The binder covers a surface of 1,4-dihydroxy-2-naphthoyl-CoA hydrolase where a helix, rich in aromatic side chains, and the loop leading into it lie beside the exposed edge of a β-sheet. The binder is a 67-residue miniprotein. All structures and binding outcomes described here are computed predictions, and none comes from an assay.

Target sequence: MSTPVHRATRQVRFQHCDPAGIVFYPRYFELLEEIVTTWLASLTDAGSEAALLAARGEAPRIERLECRFSRPSLLGEHIDYTLEVRDVDAARVTLDYRIQHGTEERVAGTIVLRWYRFAPRPEAAALPPTLRTRLGPPAQRT

Starting binder sequence: MKFFFSSDDGVSAEIVIEREGENYWSAKIEVPRPNFNPIDVLYLGSFILQELFRNGKEVDIELIVKD

In the starting model, the binder's fourth strand extends the target's sheet: binder Val59, Ile61, Leu63 and Val65 form backbone hydrogen bonds with target Phe69, Cys67, Leu65 and Glu63, respectively. The binder's first helix sets Ile39, Leu42 and Tyr43 against the target helix, while its second brings Gln50 and Arg54 to target Asp18. Each step alters the incumbent, the best design so far, and its changes are carried forward only if the variant is predicted to bind better.

## Step 1: Position 64

Against the target, the form with histidine in place of Ile64 is predicted to perform on a par with the incumbent. On the binder's fourth strand, isoleucine rests against target Arg64, whereas histidine only grazes Arg64 and Glu63. Binder Phe36 also loses its backbone hydrogen bond to target Arg61. Neither lost contact appears essential.

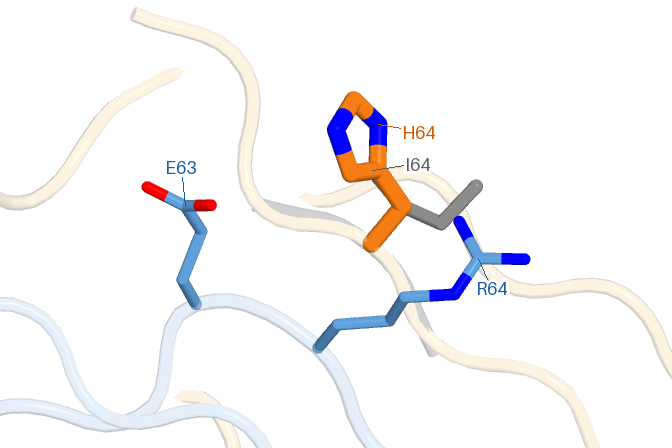
Histidine (orange) in place of Ile64 (gray), with target Glu63 and Arg64 in blue. Throughout, dashed lines are the polar contacts of just the one model drawn; the text follows the consensus of the predictions, so the two can differ.

## Step 2: Positions 63 and 64

According to the prediction, valine in place of Leu63 with glutamate in place of Ile64 makes the binder worse at holding the target. Position 63 keeps its backbone bond to target Leu65, and position 64 still meets target Arg64. The bond from binder Phe36 disappears again, but that loss was tolerated before, so the contacts leave the decline unexplained.

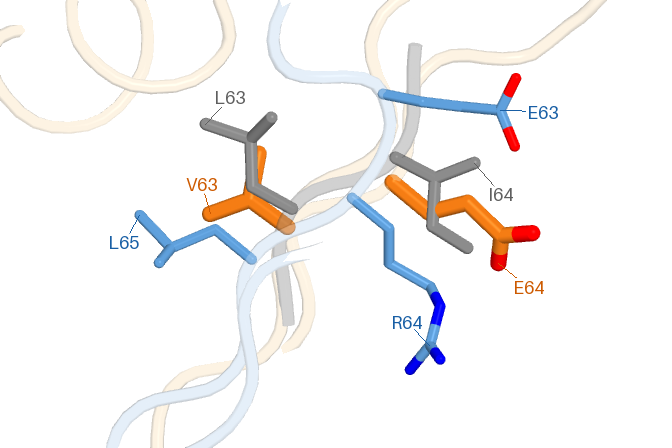
Valine in place of Leu63 and glutamate in place of Ile64, with target Glu63, Arg64 and Leu65.

## Step 3: Positions 59 and 65

All told, the variant with methionine in place of Val59 and histidine in place of Val65 is expected to bind far more weakly. The valines pair with target Phe69 and Glu63 at opposite ends of the strand, whereas the variant cannot be placed reliably on the target. Valine's β-branched side chain favors an extended backbone, so either replacement might loosen the pairing.

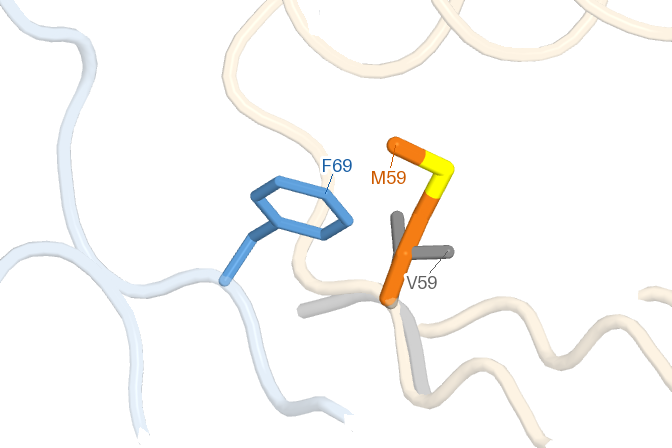
Methionine in place of Val59, with target Phe69.

## Step 4: Positions 43 and 63

The thing to know about glutamate in place of Tyr43 with glutamine in place of Leu63 is that the pair greatly weakens the predicted interaction. Binder Tyr43 lies against target Phe24, Pro26 and Glu30 and hydrogen-bonds to Arg27 and Glu30. No dependable arrangement emerges for the variant. Glutamate would remove the ring and bring negative charge toward target Glu30, while glutamine would make a hydrophobic strand position polar; either could be responsible.

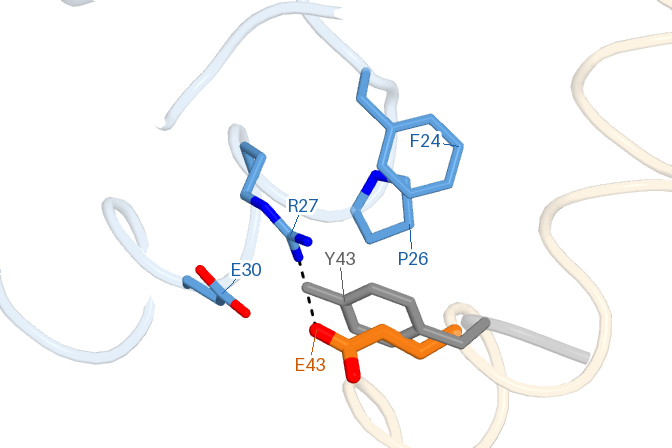
Glutamate in place of Tyr43, with target Phe24, Pro26, Arg27 and Glu30.

## Step 5: Positions 35 and 36

The variant with aspartate in place of Asn35 and tyrosine in place of Phe36 shows essentially unchanged binding in the model. In this binder loop, Asn35 has no lasting target contact, and Phe36 makes a backbone hydrogen bond to target Arg61. Both replacements merely brush that arginine, and the aspartate forms no salt bridge with it.

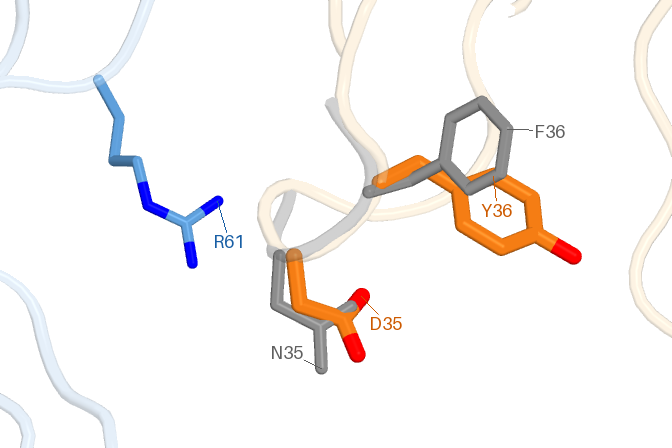
Aspartate in place of Asn35 and tyrosine in place of Phe36, with target Arg61.

## Step 6: Positions 41 and 48

Next to the incumbent, the variant with phenylalanine in place of Val41 and valine in place of Ile48 is predicted to bind better, and both changes are carried forward. These positions, in the binder's first and second helices, have no sustained contact with the target before or after. Better packing within the binder is a possible cause, but the interface offers no explanation, and neither change can be credited alone.

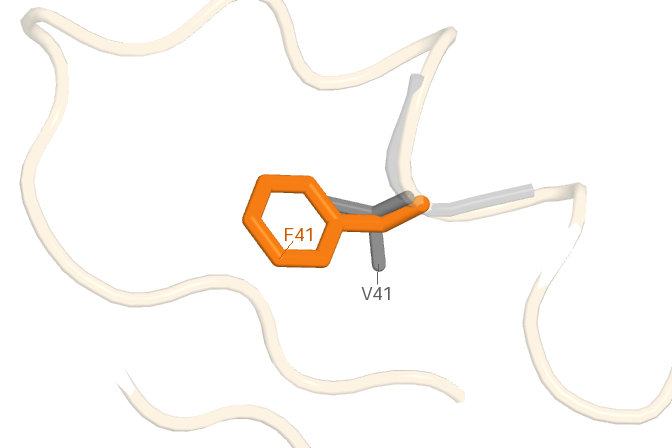
Phenylalanine in place of Val41, with no target residue close enough to draw.

## Step 7: Position 35

The form with proline in place of Asn35 is computed to perform better than the incumbent, and replaces it. Asparagine by now skims target Arg61 and Pro122. Proline settles against Pro122, and neighboring binder Pro34 gains contact with target Arg61, although binder Asp60 eases away from target Arg68. Proline restricts the backbone and plausibly holds the loop in a shape that suits this surface.

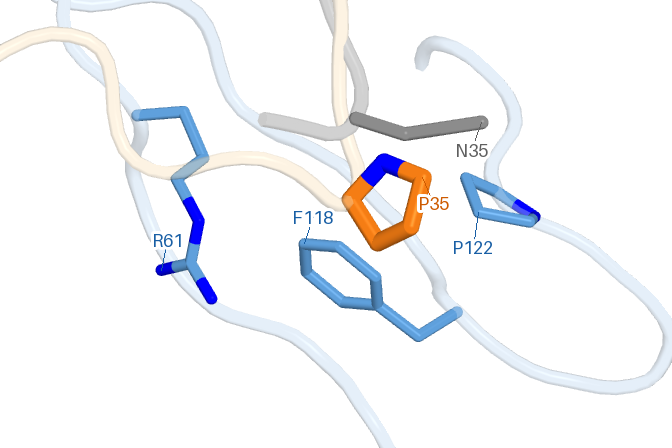
Proline in place of Asn35, with target Arg61, Phe118 and Pro122.

## Step 8: Position 54

According to the prediction, glutamate in place of Arg54 makes the binder worse at holding the target. From the second helix, arginine forms a salt bridge with target Asp18. Glutamate touches target Ile22 but puts a negative charge near that aspartate. Exchanging attraction for repulsion is the likely cost.

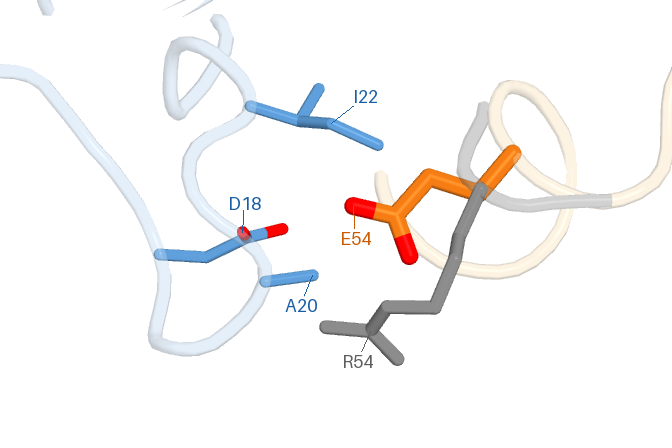
Glutamate in place of Arg54, with target Asp18, Ala20 and Ile22.

## Step 9: Position 42

All told, the variant with isoleucine in place of Leu42 binds more weakly in the model. Both residues contact target Tyr25, Pro26 and Phe29 and make a backbone hydrogen bond with Tyr25. Elsewhere, binder Ile39 loses target Glu30, and binder Val59 loses its backbone bond to target Phe69. Moving the side-chain branch nearer the helix backbone may shift how the binder sits.

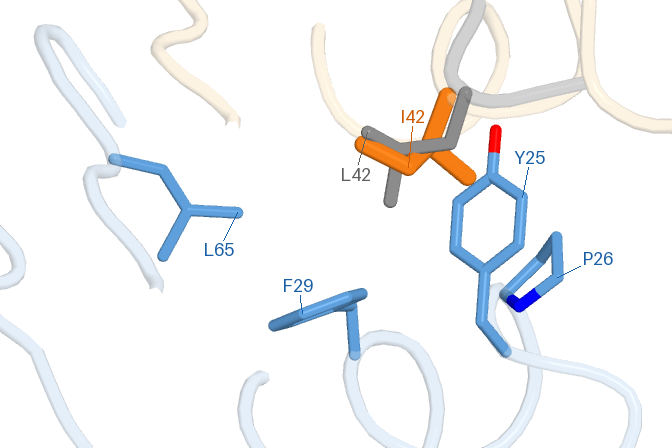
Isoleucine in place of Leu42, with target Tyr25, Pro26, Phe29 and Leu65.

## Step 10: Positions 39 and 46

Tyrosine in place of Ile39, together with valine in place of Ser46, greatly weakens the predicted interaction. Tyrosine retains isoleucine's contacts with target Phe29, Glu33 and Ile62 but loses Glu30. Valine extends serine's contact with target Phe24 to Tyr25 and Pro26, while binder Leu42 stops nestling against those same residues. The added bulk at either position may crowd the helices out of their close fit.

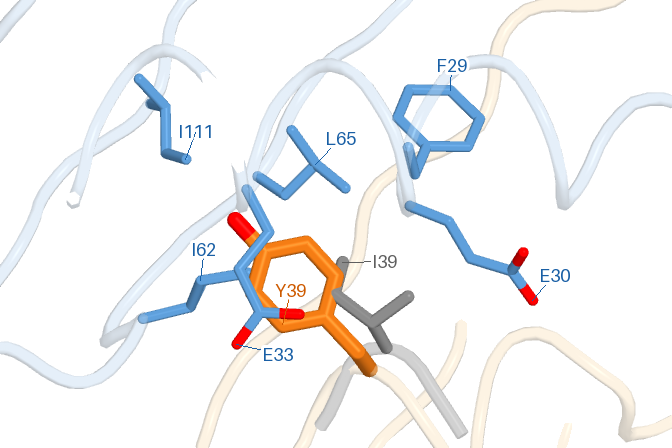
Tyrosine in place of Ile39, with target Phe29, Glu30, Glu33, Ile62, Leu65 and Ile111.

## Step 11: Positions 24 and 62

The variant with arginine in place of binder Tyr24 and lysine in place of Glu62 shows about the same predicted binding. Position 24, on the third strand, stays clear of the target. Glu62 forms a salt bridge with target Arg64 but also lies near the like charge of target Glu66; lysine gives up the bridge and leans on Glu66. The lost attraction and relieved repulsion may cancel.

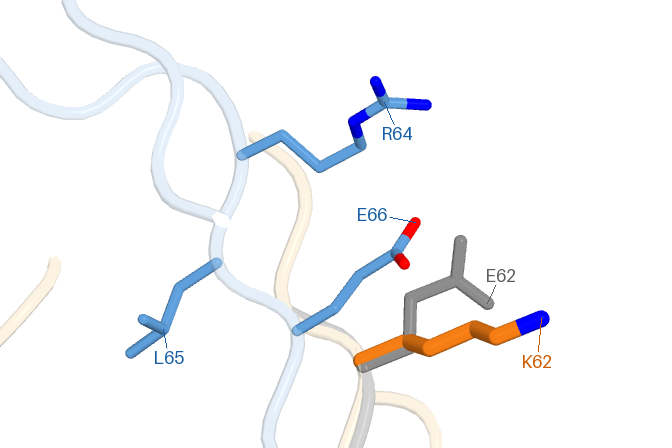
Lysine in place of Glu62, with target Arg64, Leu65 and Glu66.

## Step 12: Position 8

Next to the incumbent, the variant with glutamate in place of Asp8 is expected to bind about equally well. Neither residue engages the target from this binder loop, and the change preserves the charge.

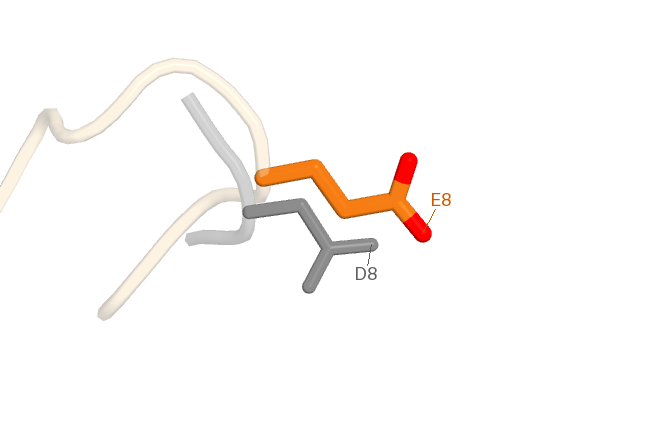
Glutamate in place of Asp8, with no target residue near enough to show.

## Step 13: Position 67

Against the target, the form with asparagine in place of Asp67 is modelled as performing on a par with the incumbent. The binder's terminal residue has no stable target contact in either form, so its side-chain charge seems to matter little.

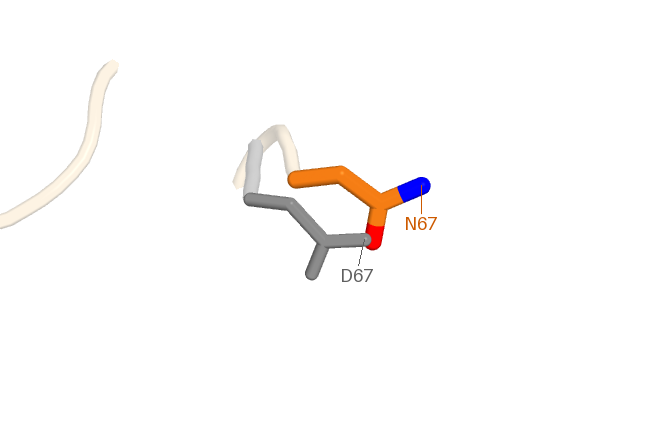
Asparagine in place of Asp67, with no target residue within drawing range.

## Step 14: Positions 47 and 63

According to the prediction, glutamine in place of Phe47 with phenylalanine in place of Leu63 makes the binder worse at holding the target. Phe47, in the second helix, rests on target Phe24, which glutamine scarcely reaches. The new ring at 63 contacts target Ile62 and Leu65, with the backbone bond intact. Lost aromatic contact or crowding beside the strand could explain the result.

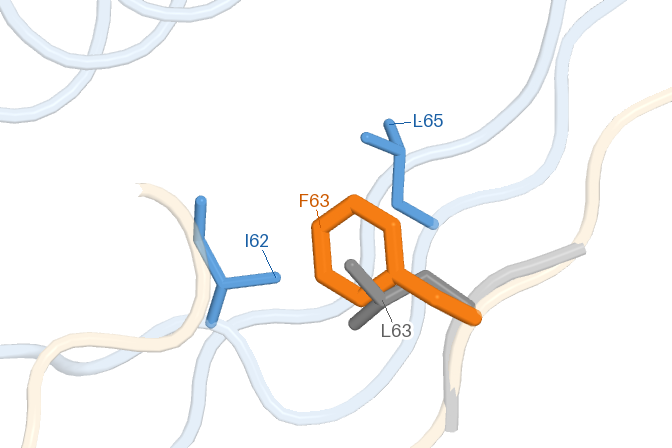
Phenylalanine in place of Leu63, with target Ile62 and Leu65.

## Step 15: Positions 37 and 59

All told, the variant with proline in place of Asn37 and isoleucine in place of Val59 is predicted to bind more weakly. The loop asparagine hydrogen-bonds to target Glu33, whereas proline has no donor to offer and loses contact. Isoleucine preserves the backbone bond to target Phe69. The missing hydrogen bond is the more visible cause, though the changes are not tested separately.

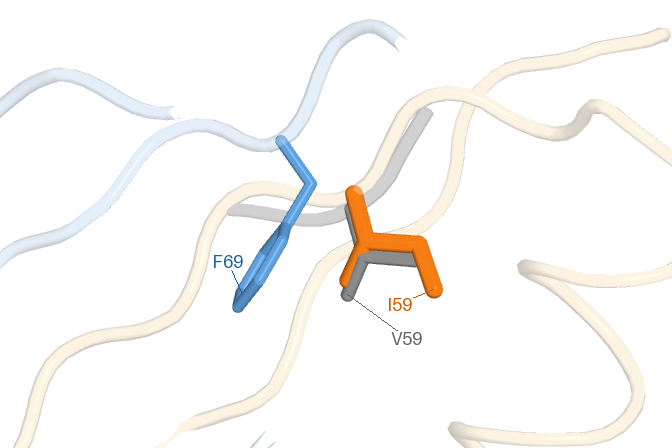
Isoleucine in place of Val59, with target Phe69.

## Step 16: Positions 59 and 63

The effect of aspartate in place of Val59 with valine in place of Leu63 is a much weaker computed interaction. The original residues pair with target Phe69 and Leu65, but the variant's position on the target is uncertain. Valine at 63 accompanied a smaller decline in step 2, which casts suspicion on aspartate, a charged residue poorly suited to strands, without isolating it.

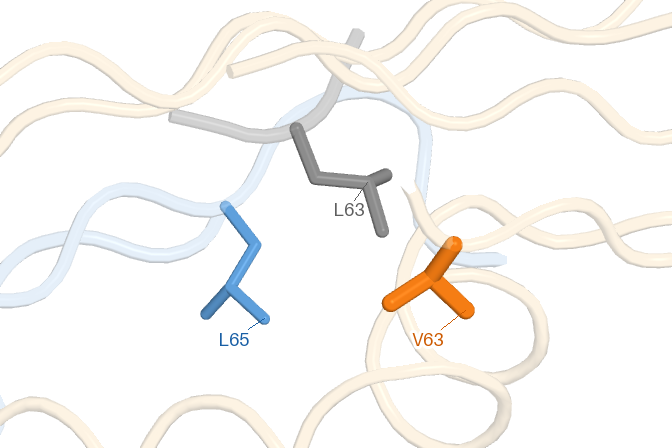
Valine in place of Leu63, with target Leu65, shown with the variant laid onto the earlier design's pose.

## Step 17: Position 50

The variant with valine in place of Gln50 shows reduced binding in the prediction. Glutamine reaches from the second helix to hydrogen-bond with target Asp18 and the backbone of target Val23 and Tyr25. Valine touches target Phe24 and Tyr25 but cannot supply those bonds, and binder Val59 also loses its pairing with target Phe69. Nonpolar contact appears to be a poor substitute for this polar network.

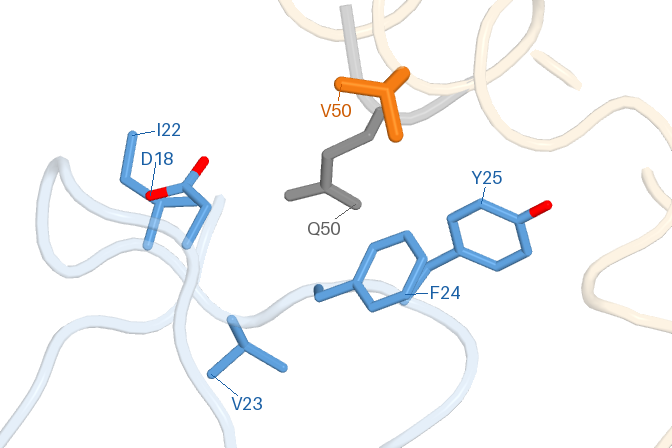
Valine in place of Gln50, with target Asp18, Ile22, Val23, Phe24 and Tyr25.

## Step 18: Positions 35 and 60

Next to the incumbent, the variant with arginine in place of Pro35 and glutamate in place of Asp60 is predicted to bind worse. Glutamate meets target Arg68 more fully than aspartate does, but arginine abandons target Pro122. Binder Pro34 loses target Arg61 and Tyr116, and binder Pro38 loses target Ile62, although binder Arg33 now reaches Tyr116. This rearrangement fits the inference that Pro35 organizes the loop.

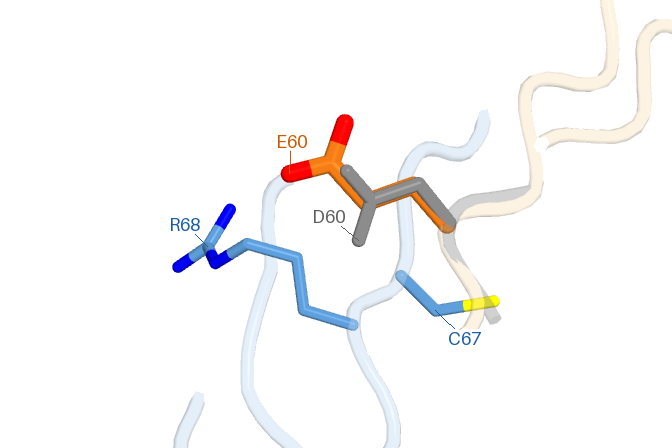
Glutamate in place of Asp60, with target Cys67 and Arg68.

## Step 19: Positions 38 and 53

Against the target, the form with alanine in place of Pro38 and isoleucine in place of Phe53 is predicted to outperform the incumbent, and both changes are kept. In the first helix, alanine retains only a trace of proline's contact with target Ile62. In the second, isoleucine meets target Tyr25 and Phe69 as phenylalanine did, and binder Val59 gains side-chain contact with Phe69. The smaller residue at 53 may let this cluster close up, but either change could supply the gain.

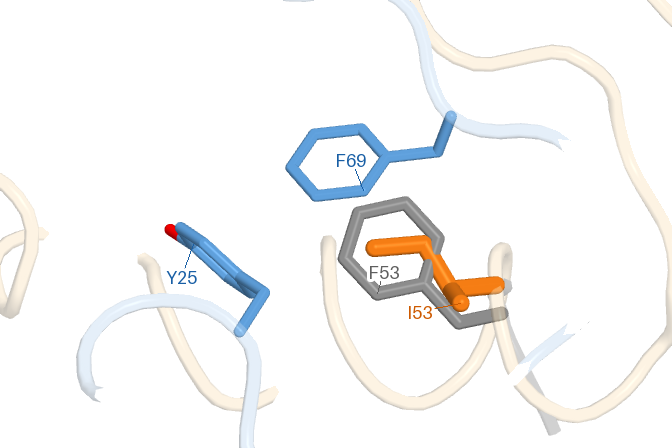
Isoleucine in place of Phe53, with target Tyr25 and Phe69.

## The resulting design and the target's preferences

The best design carries Pro35, Ala38, Phe41, Val48 and Ile53. It is predicted to bind far better than the starting design, and its interface is modelled with confidence.

Final binder sequence: MKFFFSSDDGVSAEIVIEREGENYWSAKIEVPRPPFNAIDFLYLGSFVLQELIRNGKEVDIELIVKD

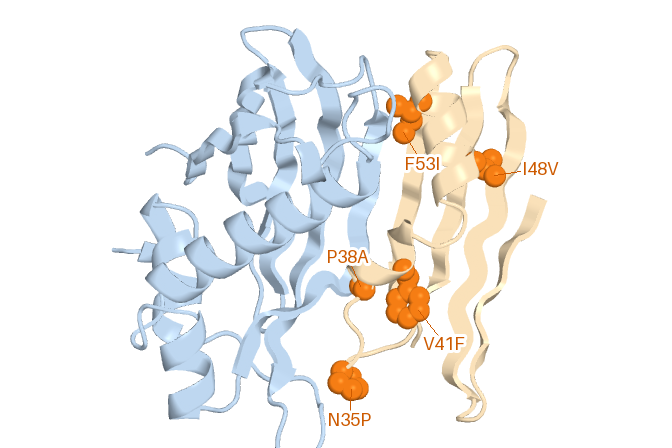
The final complex, with the target pale blue, the binder pale orange and side chains that differ from the start as orange spheres.

The predictions favor a binder that pairs with the target's sheet edge through a strand bearing hydrophobic Val59, Ile61, Leu63 and Val65. Every variant altering 59, 63 or 65 fares worse, although each carries a second change, and Ile61 is untested. Binder positions 62 and 64 tolerate lysine and histidine, respectively.

Against the target helix and its preceding loop, the models favor aliphatic Ile39 and Leu42, aromatic Tyr43 and Phe47, a small Ser46, a hydrogen-bonding Gln50 and a hydrophobic residue at 53. Single changes support Leu42, Gln50 and Arg54 most directly, although in the final model Arg54 lies against target Ile22 without its earlier salt bridge. In the binder's loop, they favor a rigid proline at 35 and probably a hydrogen-bond donor at 37. Phe41 and Val48 help as a pair without lasting target contact.

The predictions argue against negative charge near target Asp18, β-branching at binder position 42 and a nonpolar side chain at 50. Less conclusively, they disfavor acidic residues at binder positions 43 and 59, and added bulk at 39 and 46 together.